# Shaping a minibinder around a tyrosine on an HxlR-type protein

A tyrosine at the end of a helix is the landmark of this site on the target, an HTH hxlR-type domain-containing protein. A short loop and a glutamate lie near it, and another helix adds a largely nonpolar surface. The binder is a 69-residue miniprotein that meets the site with two helices. All structures and binding effects described here are computed predictions, and none were measured.

Target sequence: MIPENEMTDQEALSQAETICRTLREDDDGVRREVLAHAGSRWSLGILHALGVYGTMRHAEIKRQMTGVTQRMLTKTLRSMERDGLVVRREFGEIPPRVEYELTPLGMGLLIRMSPIWTWVVENVEDFRKARRIFDSQDDKKPAWQIPPSTPLDSDASD

Starting binder: MKILSKEDKKNAMRLAKYAFESFKKIYKEKGGFTEEEKKLLERIKERFVKIFEGDEEEILKLYLDVLNN

Structure prediction before any mutation:
């Protein structure tokens, strides 16, 4: 039996059409920019770390995110704070303690993106296969190499 | 944090299961938890118990399953 809250295909298509229309009407870019966090490696890492573990300091978040630099983490946290996904709290201690927490909006975004990410993970081998098929077609090109960049490429700097 | 819809609860449960499974994998690979990992596991449990307040039995089962490794 299908769960009661499951959306029909027709209802899902109608919602998708509404979303597309509203994204085209996104004059200040808020809708697109908030949604972009769901596809951002660093924003997703922060959403996951704060959503799953709760309030964390900058260094704690960094330890959960392989490969992120301090500069990129700070930039991403500021962007997420601007979009209302994260709140930054500074305590008046010496040295100052700074903590980050997901807002209800940030948690809402994480939870609603979860099924999309699950779908990607479940189908990752199909995506890999598609890439291998595509890349193997490039392997059928002649063995010669494209010449090094020429002055013509430099002159095409329009 | 309030999760009002059945769909949101389902997605939050998926997230919780993923988080607890990640800790089970850490234990299997390392043979134990550091003190920091133990605190993070407690924070996961407390956070999801609060999200599912009044209906937290599955969360507690997942948590205990990690401890029983």
């Amino acid at each position: 039996m299908i769960p009661e809250n499951e959306m029909t295909d027709q209802e899902a298509l109608s919602q998708a059409e509404t979303i597309c229309r509203t994204l085209r009407e996104d004059d200040d870019g808020v809708r697109r920019e908030v949604l972009a966090h769901a596809g951002s490696r660093w924003s997703l890492g922060i959403l996951h770390a704060l959503g799953v573990y709760g309030t964390m300091r900058h260094a704690e978040i960094k330890r959960q995110m392989t490969g992120v630099t301090q500069r990129m983490l700070t930039k991403t946290l500021r962007s997420m704070e601007r979009d209302g996904l994260v709140v930054r709290r500074e305590f008046g201690e010496i040295p100052p303690r700074v903590e980050y927490e997901l807002t209800p909006l940030g948690m809402g975004l994480l939870i609603r993106m979860s099924p999309i990410w699950t779908w990607v993970v479940e189908n990752v081998e199909d995506f890999r296969k598609a890439r291998r098929i595509f890349d193997s077609q490039d392997d059928k090109k002649p063995a010669w190499q494209i010449p090094p960049s020429t002055p013509l490429d430099s002159d095409a700097s329009d | 944090m309030k999760i009002l819809s059945k769909e949101d609860k389902k997605n939050a449960m998926r997230l919780a299961k993923y988080a607890f499974e990640s800790f089970k994998k850490i234990y299997k690979e390392k043979g134990g938890f550091t003190e920091e990992e133990k605190k993070l596991l407690e924070r996961i449990k407390e956070r999801f118990v609060k999200i599912f307040e009044g209906d937290e039995e599955e969360i507690l089962k997942l948590y205990l399953d990690v401890l029983n490794n």

At the start, binder helix 1 runs along the target's Leu110, Ile111, Arg112, Pro115 and Thr118 and also reaches Val52 and the landmark Tyr53. Helix 2 covers the target's Gly51 to Thr55 and forms salt bridges with Glu60 and Arg63. Each step makes one change to the parent, meaning the best design so far, and is judged against it.

## Helix 1 against the target's Ile111

The first step is Asn11Leu, at a binder residue that rests against the target's Ile111 and Pro115. The change is expected to enhance affinity, and it goes into the parent. Leu11 lies against Ile111 and Arg112, although the binder's Met1, Ala12 and Leu15 lose some packing. A nonpolar side chain probably suits Ile111 better than an amide, which gives up water when buried.

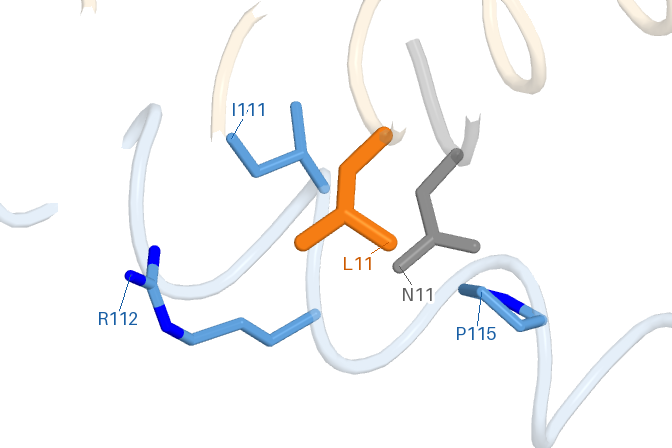
Asn11Leu, with the old side chain in gray, the new one in orange, and the target's Ile111, Arg112 and Pro115 in blue. These views use one predicted model apiece and draw its polar contacts as dashes; a bond that most other predictions lack is treated as absent in the text.

Leu11Tyr puts an aromatic ring where leucine meets Ile111 and Arg112. This variant is expected to be a much weaker binder, so leucine stays. No reliable bound arrangement emerges, but tyrosine may simply be too large for the space.

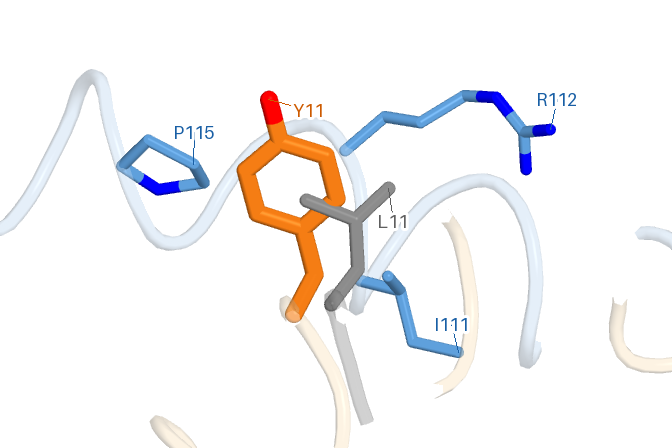
Leu11Tyr beside the target's Ile111, Arg112 and Pro115.

## Helix 2 over the target's helix end and loop

Arg47Phe replaces a binder arginine that hydrogen bonds to the backbone of the target's Gly51 and leans on Val52 and Gly54. It is expected to reduce affinity sharply and is dropped. The binder's placement becomes uncertain. Phenylalanine cannot donate that hydrogen bond, and its rigid ring may fit poorly so near the target's main chain.

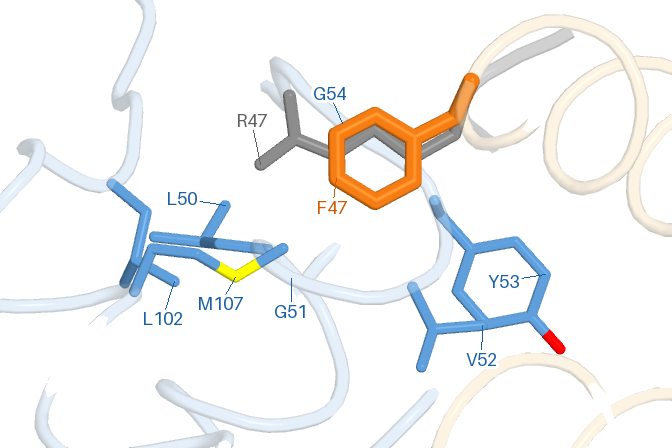
Arg47Phe laid onto the parent's pose, near the target's Gly51, Val52 and Gly54.

One turn away, Arg43Met alters a residue that bonds to the target's Thr55 backbone, touches Met56 and forms a salt bridge with Glu60. The result is expected to be a far weaker binder, and Arg43 remains. There is no trustworthy pose to inspect. Methionine is long and flexible too, so the missing charge and hydrogen bond donors are the likely cause.

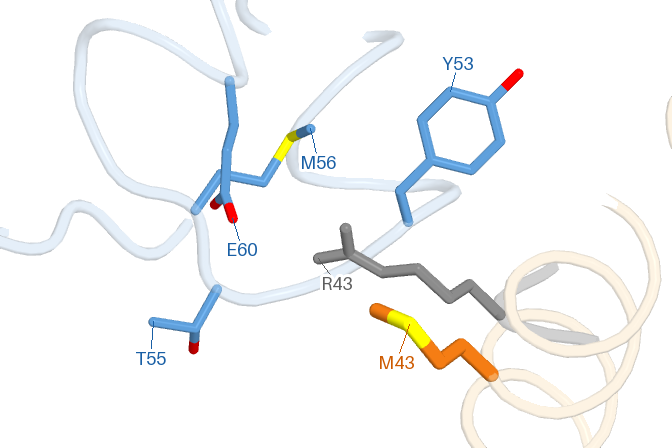
Arg43Met with the target's Tyr53, Thr55, Met56 and Glu60.

Phe48Ile swaps out a binder ring that sits against the target's Val52. This is expected to reduce affinity greatly, leaving the parent as it is. The variant cannot be placed with confidence. Both side chains are hydrophobic, which suggests that the ring's reach or flat shape matters, whether for covering Val52 or for supporting the binder's own fold.

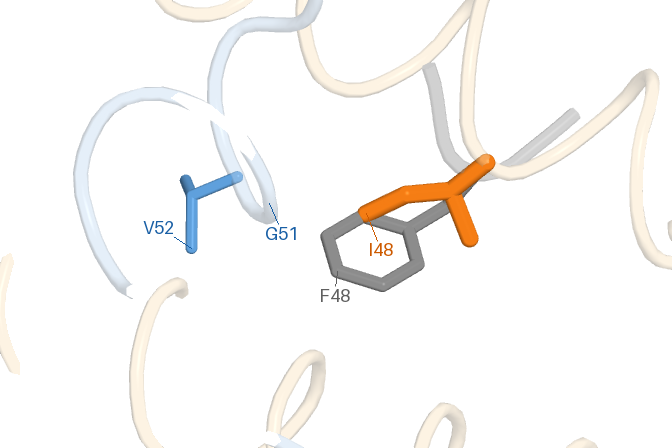
Phe48Ile overlaid on the parent's pose, with the target's Gly51 and Val52.

## Helix 1 along the target's Met107 to Thr118

Ala12Thr enlarges a binder residue that only grazes the target's Ile111. The variant is expected to be a stronger binder and becomes the parent, now carrying Asn11Leu + Ala12Thr. Thr12 brushes both Met107 and Ile111. It may fill a little empty space, but such light contacts do not really explain the gain.

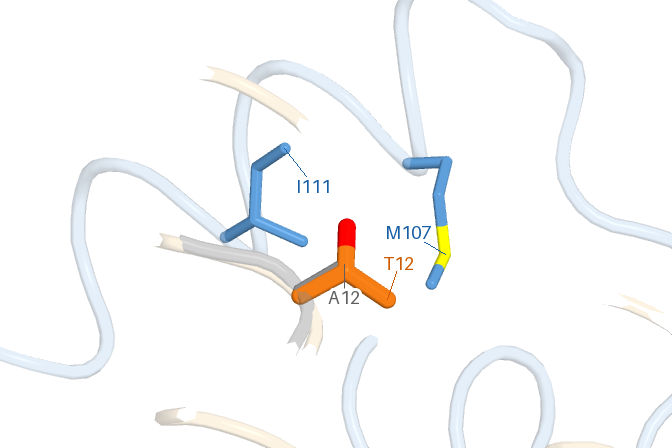
Ala12Thr next to the target's Met107 and Ile111.

Farther along, Tyr18Lys replaces a ring resting on the target's Thr118. Affinity is expected to stay about the same, and the parent keeps tyrosine. Lys18 makes glancing contact with Thr118 and Glu122, while the binder's Leu15 picks up the target's Val52. The ring's packing here seems to be worth little, or is easily offset.

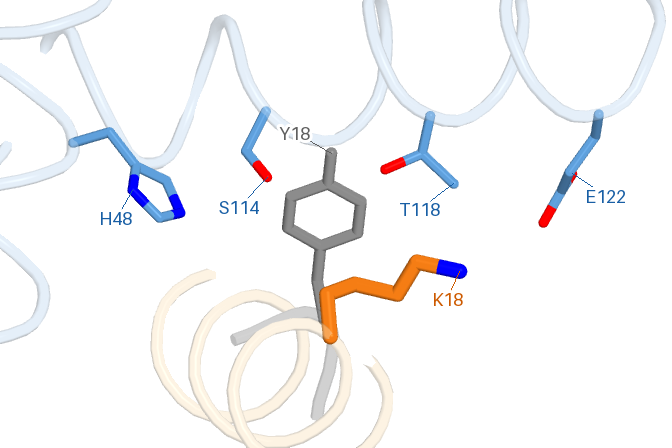
Tyr18Lys among the target's His48, Ser114, Thr118 and Glu122.

## The surface around the target's Tyr53 and Met107

Arg43Tyr comes next. In this parent the arginine bonds to the backbones of the target's Tyr53 and Thr55, lies against Tyr53 and Met56, and pairs with Glu60. The tyrosine variant is expected to be a much weaker binder and is set aside. Its pose is unresolved, but a neutral hydroxyl is probably a poor substitute for a charged group that donates hydrogen bonds in several directions.

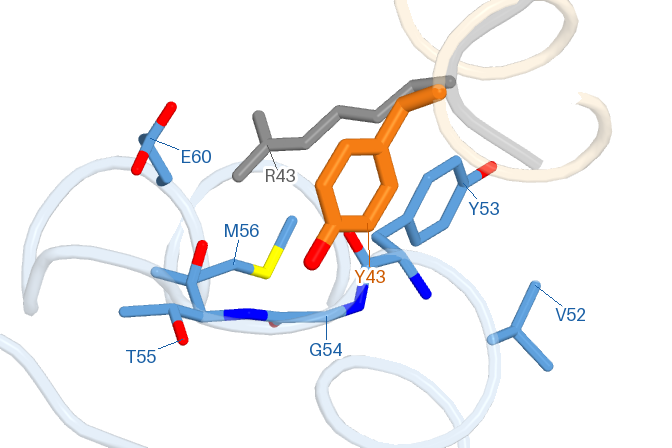
Arg43Tyr placed on the parent's pose, with the target's Tyr53, Thr55, Met56 and Glu60.

Arg47Trp brings an indole to the position that bonds to the target's Gly51 and touches Val52 and Gly54. The change is expected to reduce affinity severely and is not kept. Again no dependable complex is predicted. Tryptophan does have a donor, so its bulk or the direction of that donor may be the problem.

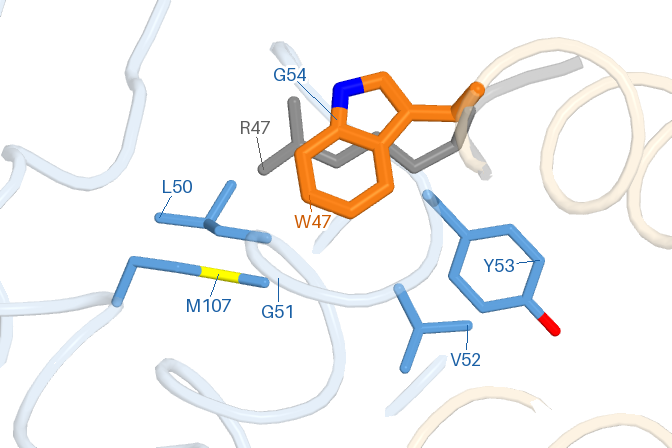
Arg47Trp superimposed on the parent's pose, by the target's Gly51, Val52, Tyr53 and Gly54.

With Ile51Ser, the binder gives up a helix 2 side chain that just reaches the target's Met107. It is expected to be a far weaker binder, so Ile51 stays. Ser51 has no lasting target contact. The binder's Arg47 gains Met107, but Arg43 loses its packing with Tyr53 and Met56, and Tyr18 leaves Thr118. Such scattered effects suggest that Ile51 helps hold the binder's helices in position.

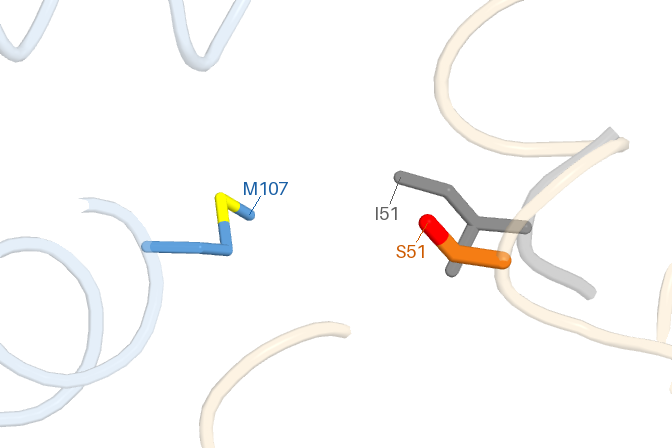
Ile51Ser and the target's Met107.

Phe23Leu shortens a helix 1 residue in light contact with the target's Tyr53. This step is expected to reduce affinity and is discarded. Leu23 makes no consistent contact, and the binder's Arg47 comes away from Val52. Leucine probably lacks the reach to support this edge of the interface.

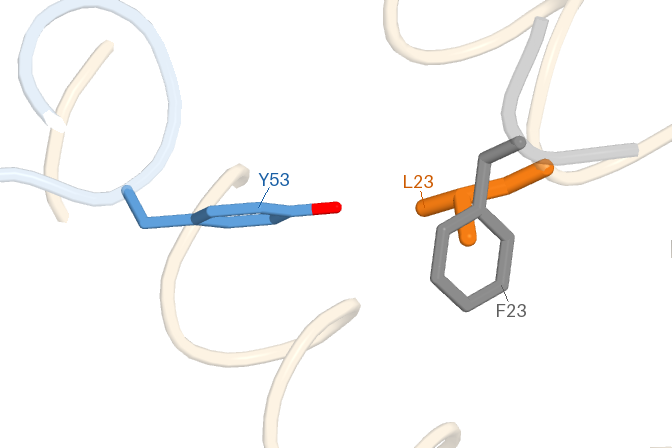
Phe23Leu near the target's Tyr53.

Arg47Glu reverses the charge of the residue that bonds to the target's Gly51 and lies over Val52 and Gly54. A much weaker binder is expected, and the parent is unchanged. The bound geometry is too uncertain to read. A carboxylate cannot donate a hydrogen bond to backbone carbonyl oxygens and would likely repel them.

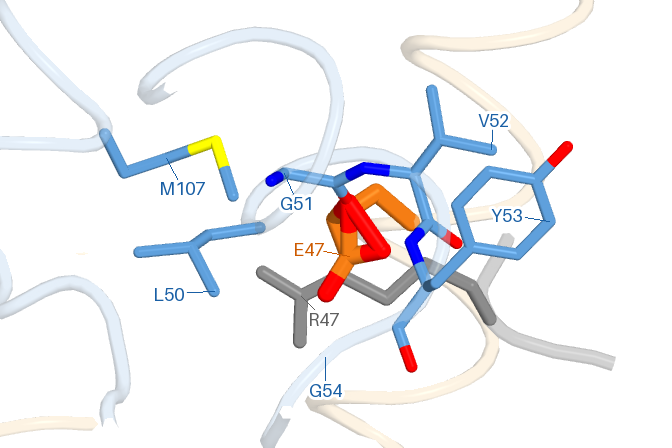
Arg47Glu with the target's Leu50 through Gly54 and Met107.

## The contact faces of both binder helices

Leu11Ser puts a small polar residue where leucine now touches the target's Ile111. The swap is expected to reduce affinity, so Leu11 is retained. Serine still meets Ile111, and the binder's Arg47 gains packing with Gly51 and Tyr53, but its Arg14 and Tyr18 lose Pro115 and Thr118 respectively. Serine presumably buries too little nonpolar surface to seat helix 1 as well.

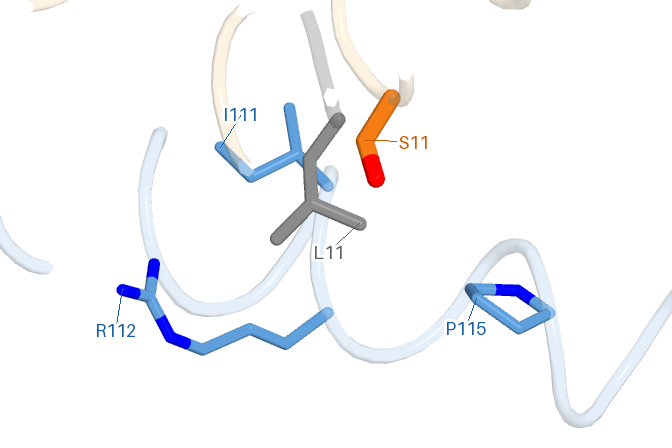
Leu11Ser facing the target's Ile111, Arg112 and Pro115.

Arg43Ser cuts back the side chain that engages the target's Tyr53, Thr55, Met56 and Glu60. It is expected to reduce affinity by a wide margin and is rejected. Ser43 has no stable hold on the target, and new packing of the binder's Leu15 on Val52 and Arg47 on Gly51 does not compensate. Taken with methionine and tyrosine, this points to a need for length, positive charge and donors together.

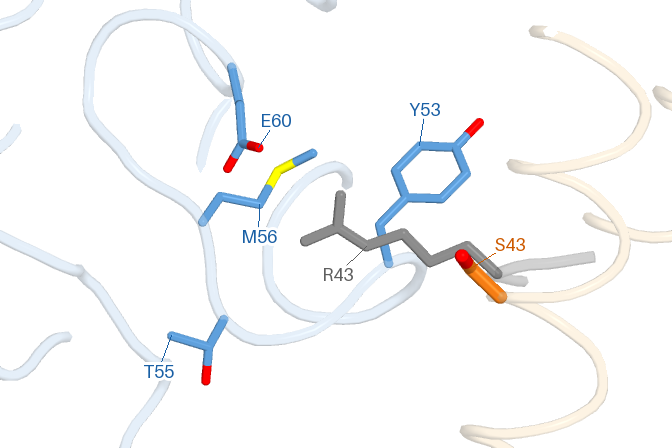
Arg43Ser opposite the target's Tyr53, Thr55, Met56 and Glu60.

On helix 1, Arg14Phe changes a residue that rests on the target's Pro115. Expected affinity is essentially unchanged, and arginine stays in the parent. Phe14 spreads over Ser114, Pro115 and Thr118, while the binder's Tyr18 loses Thr118. The ring may be trading one contact for another with no net benefit.

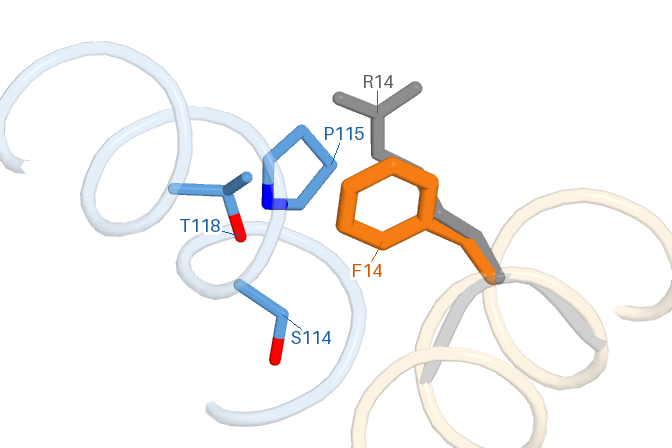
Arg14Phe alongside the target's Ser114, Pro115 and Thr118.

Leu11Asn restores the starting residue in place of the leucine on the target's Ile111. The reverted design is expected to be a weaker binder and is not carried forward. Asn11 touches Ile111 and Pro115 as it first did, and the binder's Arg43 loses Met56. The preference for a medium-sized nonpolar side chain appears to hold with Thr12 next door.

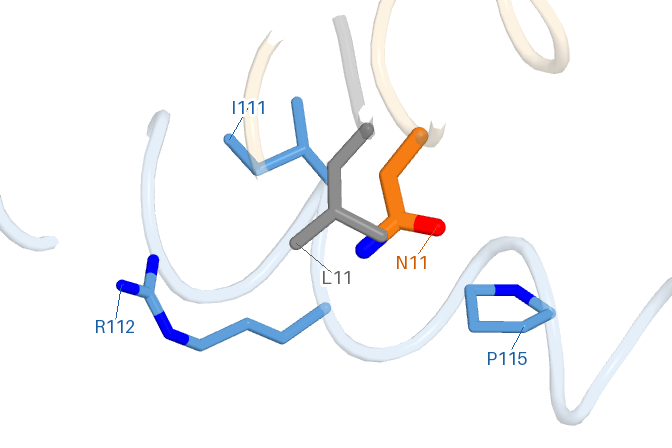
Leu11Asn shown with the target's Ile111, Arg112 and Pro115.

Arg47Asn puts a short, neutral amide in place of the arginine that bonds to the target's Gly51 and contacts Val52 and Gly54. The change is expected to enhance affinity and joins the parent. Asn47 hydrogen bonds to the backbones of both Gly51 and Val52 and fits against Val52, Tyr53 and Gly54. Meanwhile the binder's Tyr18 loses Thr118, and Arg43 loses its bond to the Tyr53 backbone.

Carbonyls at the end of a helix lack their usual partners, and a compact amide seems well suited to supply one. That reading fits the whole series at position 47: arginine and asparagine offer well-placed donors, phenylalanine and glutamate offer none, and tryptophan's is fixed in a bulky ring.

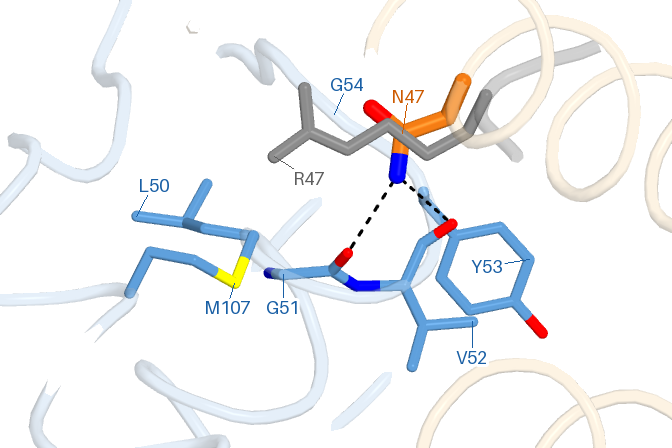
Arg47Asn beside the target's Gly51, Val52, Tyr53 and Gly54.

Ile44Ala trims a helix 2 residue lying against the target's Val52 and Tyr53. This variant is expected to be a stronger binder and is adopted. Ala44 keeps only Tyr53, but the binder's Leu15, Phe23 and Leu40 gain packing with Val52, Tyr53 and Gln64 respectively. The smaller side chain may let its neighbors settle closer, and alanine also tends to stabilize helices.

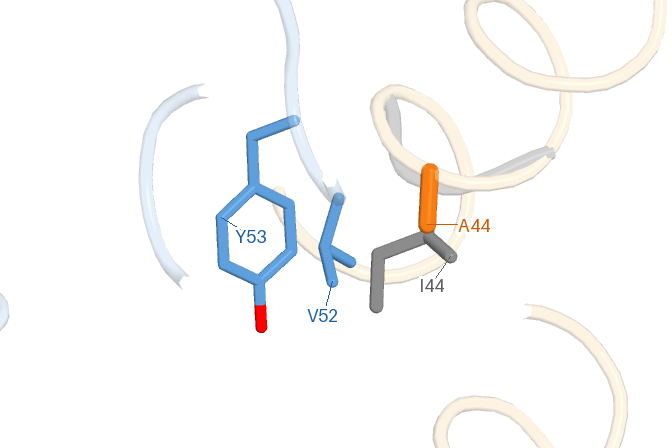
Ile44Ala with the target's Val52 and Tyr53.

## The interface as a whole

The best design carries Asn11Leu + Ala12Thr + Ile44Ala + Arg47Asn. It is expected to be a much stronger binder than the starting design, and its interface is predicted with confidence.

Final binder: MKILSKEDKKLTMRLAKYAFESFKKIYKEKGGFTEEEKKLLERAKENFVKIFEGDEEEILKLYLDVLNN

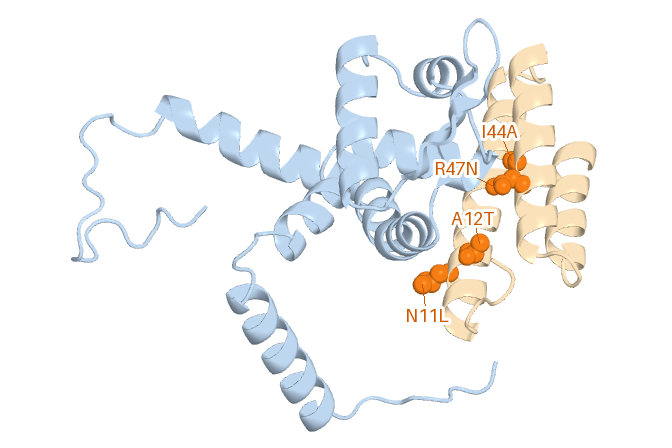
The final complex, with the target in pale blue, the binder in pale orange, and side chains that differ from the start as orange spheres.

The predictions favor a binder that offers hydrogen bond donors to the target's backbone from Gly51 to Thr55. Binder position 43 does best with arginine, which also pairs with the target's Glu60, and position 47 with a compact asparagine. Around them, the favored packing uses a small alanine at 44 and phenylalanines at 23 and 48 against the target's Tyr53 and Val52. On helix 1, leucine at 11 covers the target's Ile111, with threonine preferred to alanine at 12, while positions 14 and 18 each tolerate the one alternative tried.

The same predictions argue against replacing Arg43, putting an aromatic or acidic residue at 47, or making 11 polar or oversized. They also favor keeping Phe23 and Ile51, where a smaller side chain lowers expected affinity even when the original only grazes the target.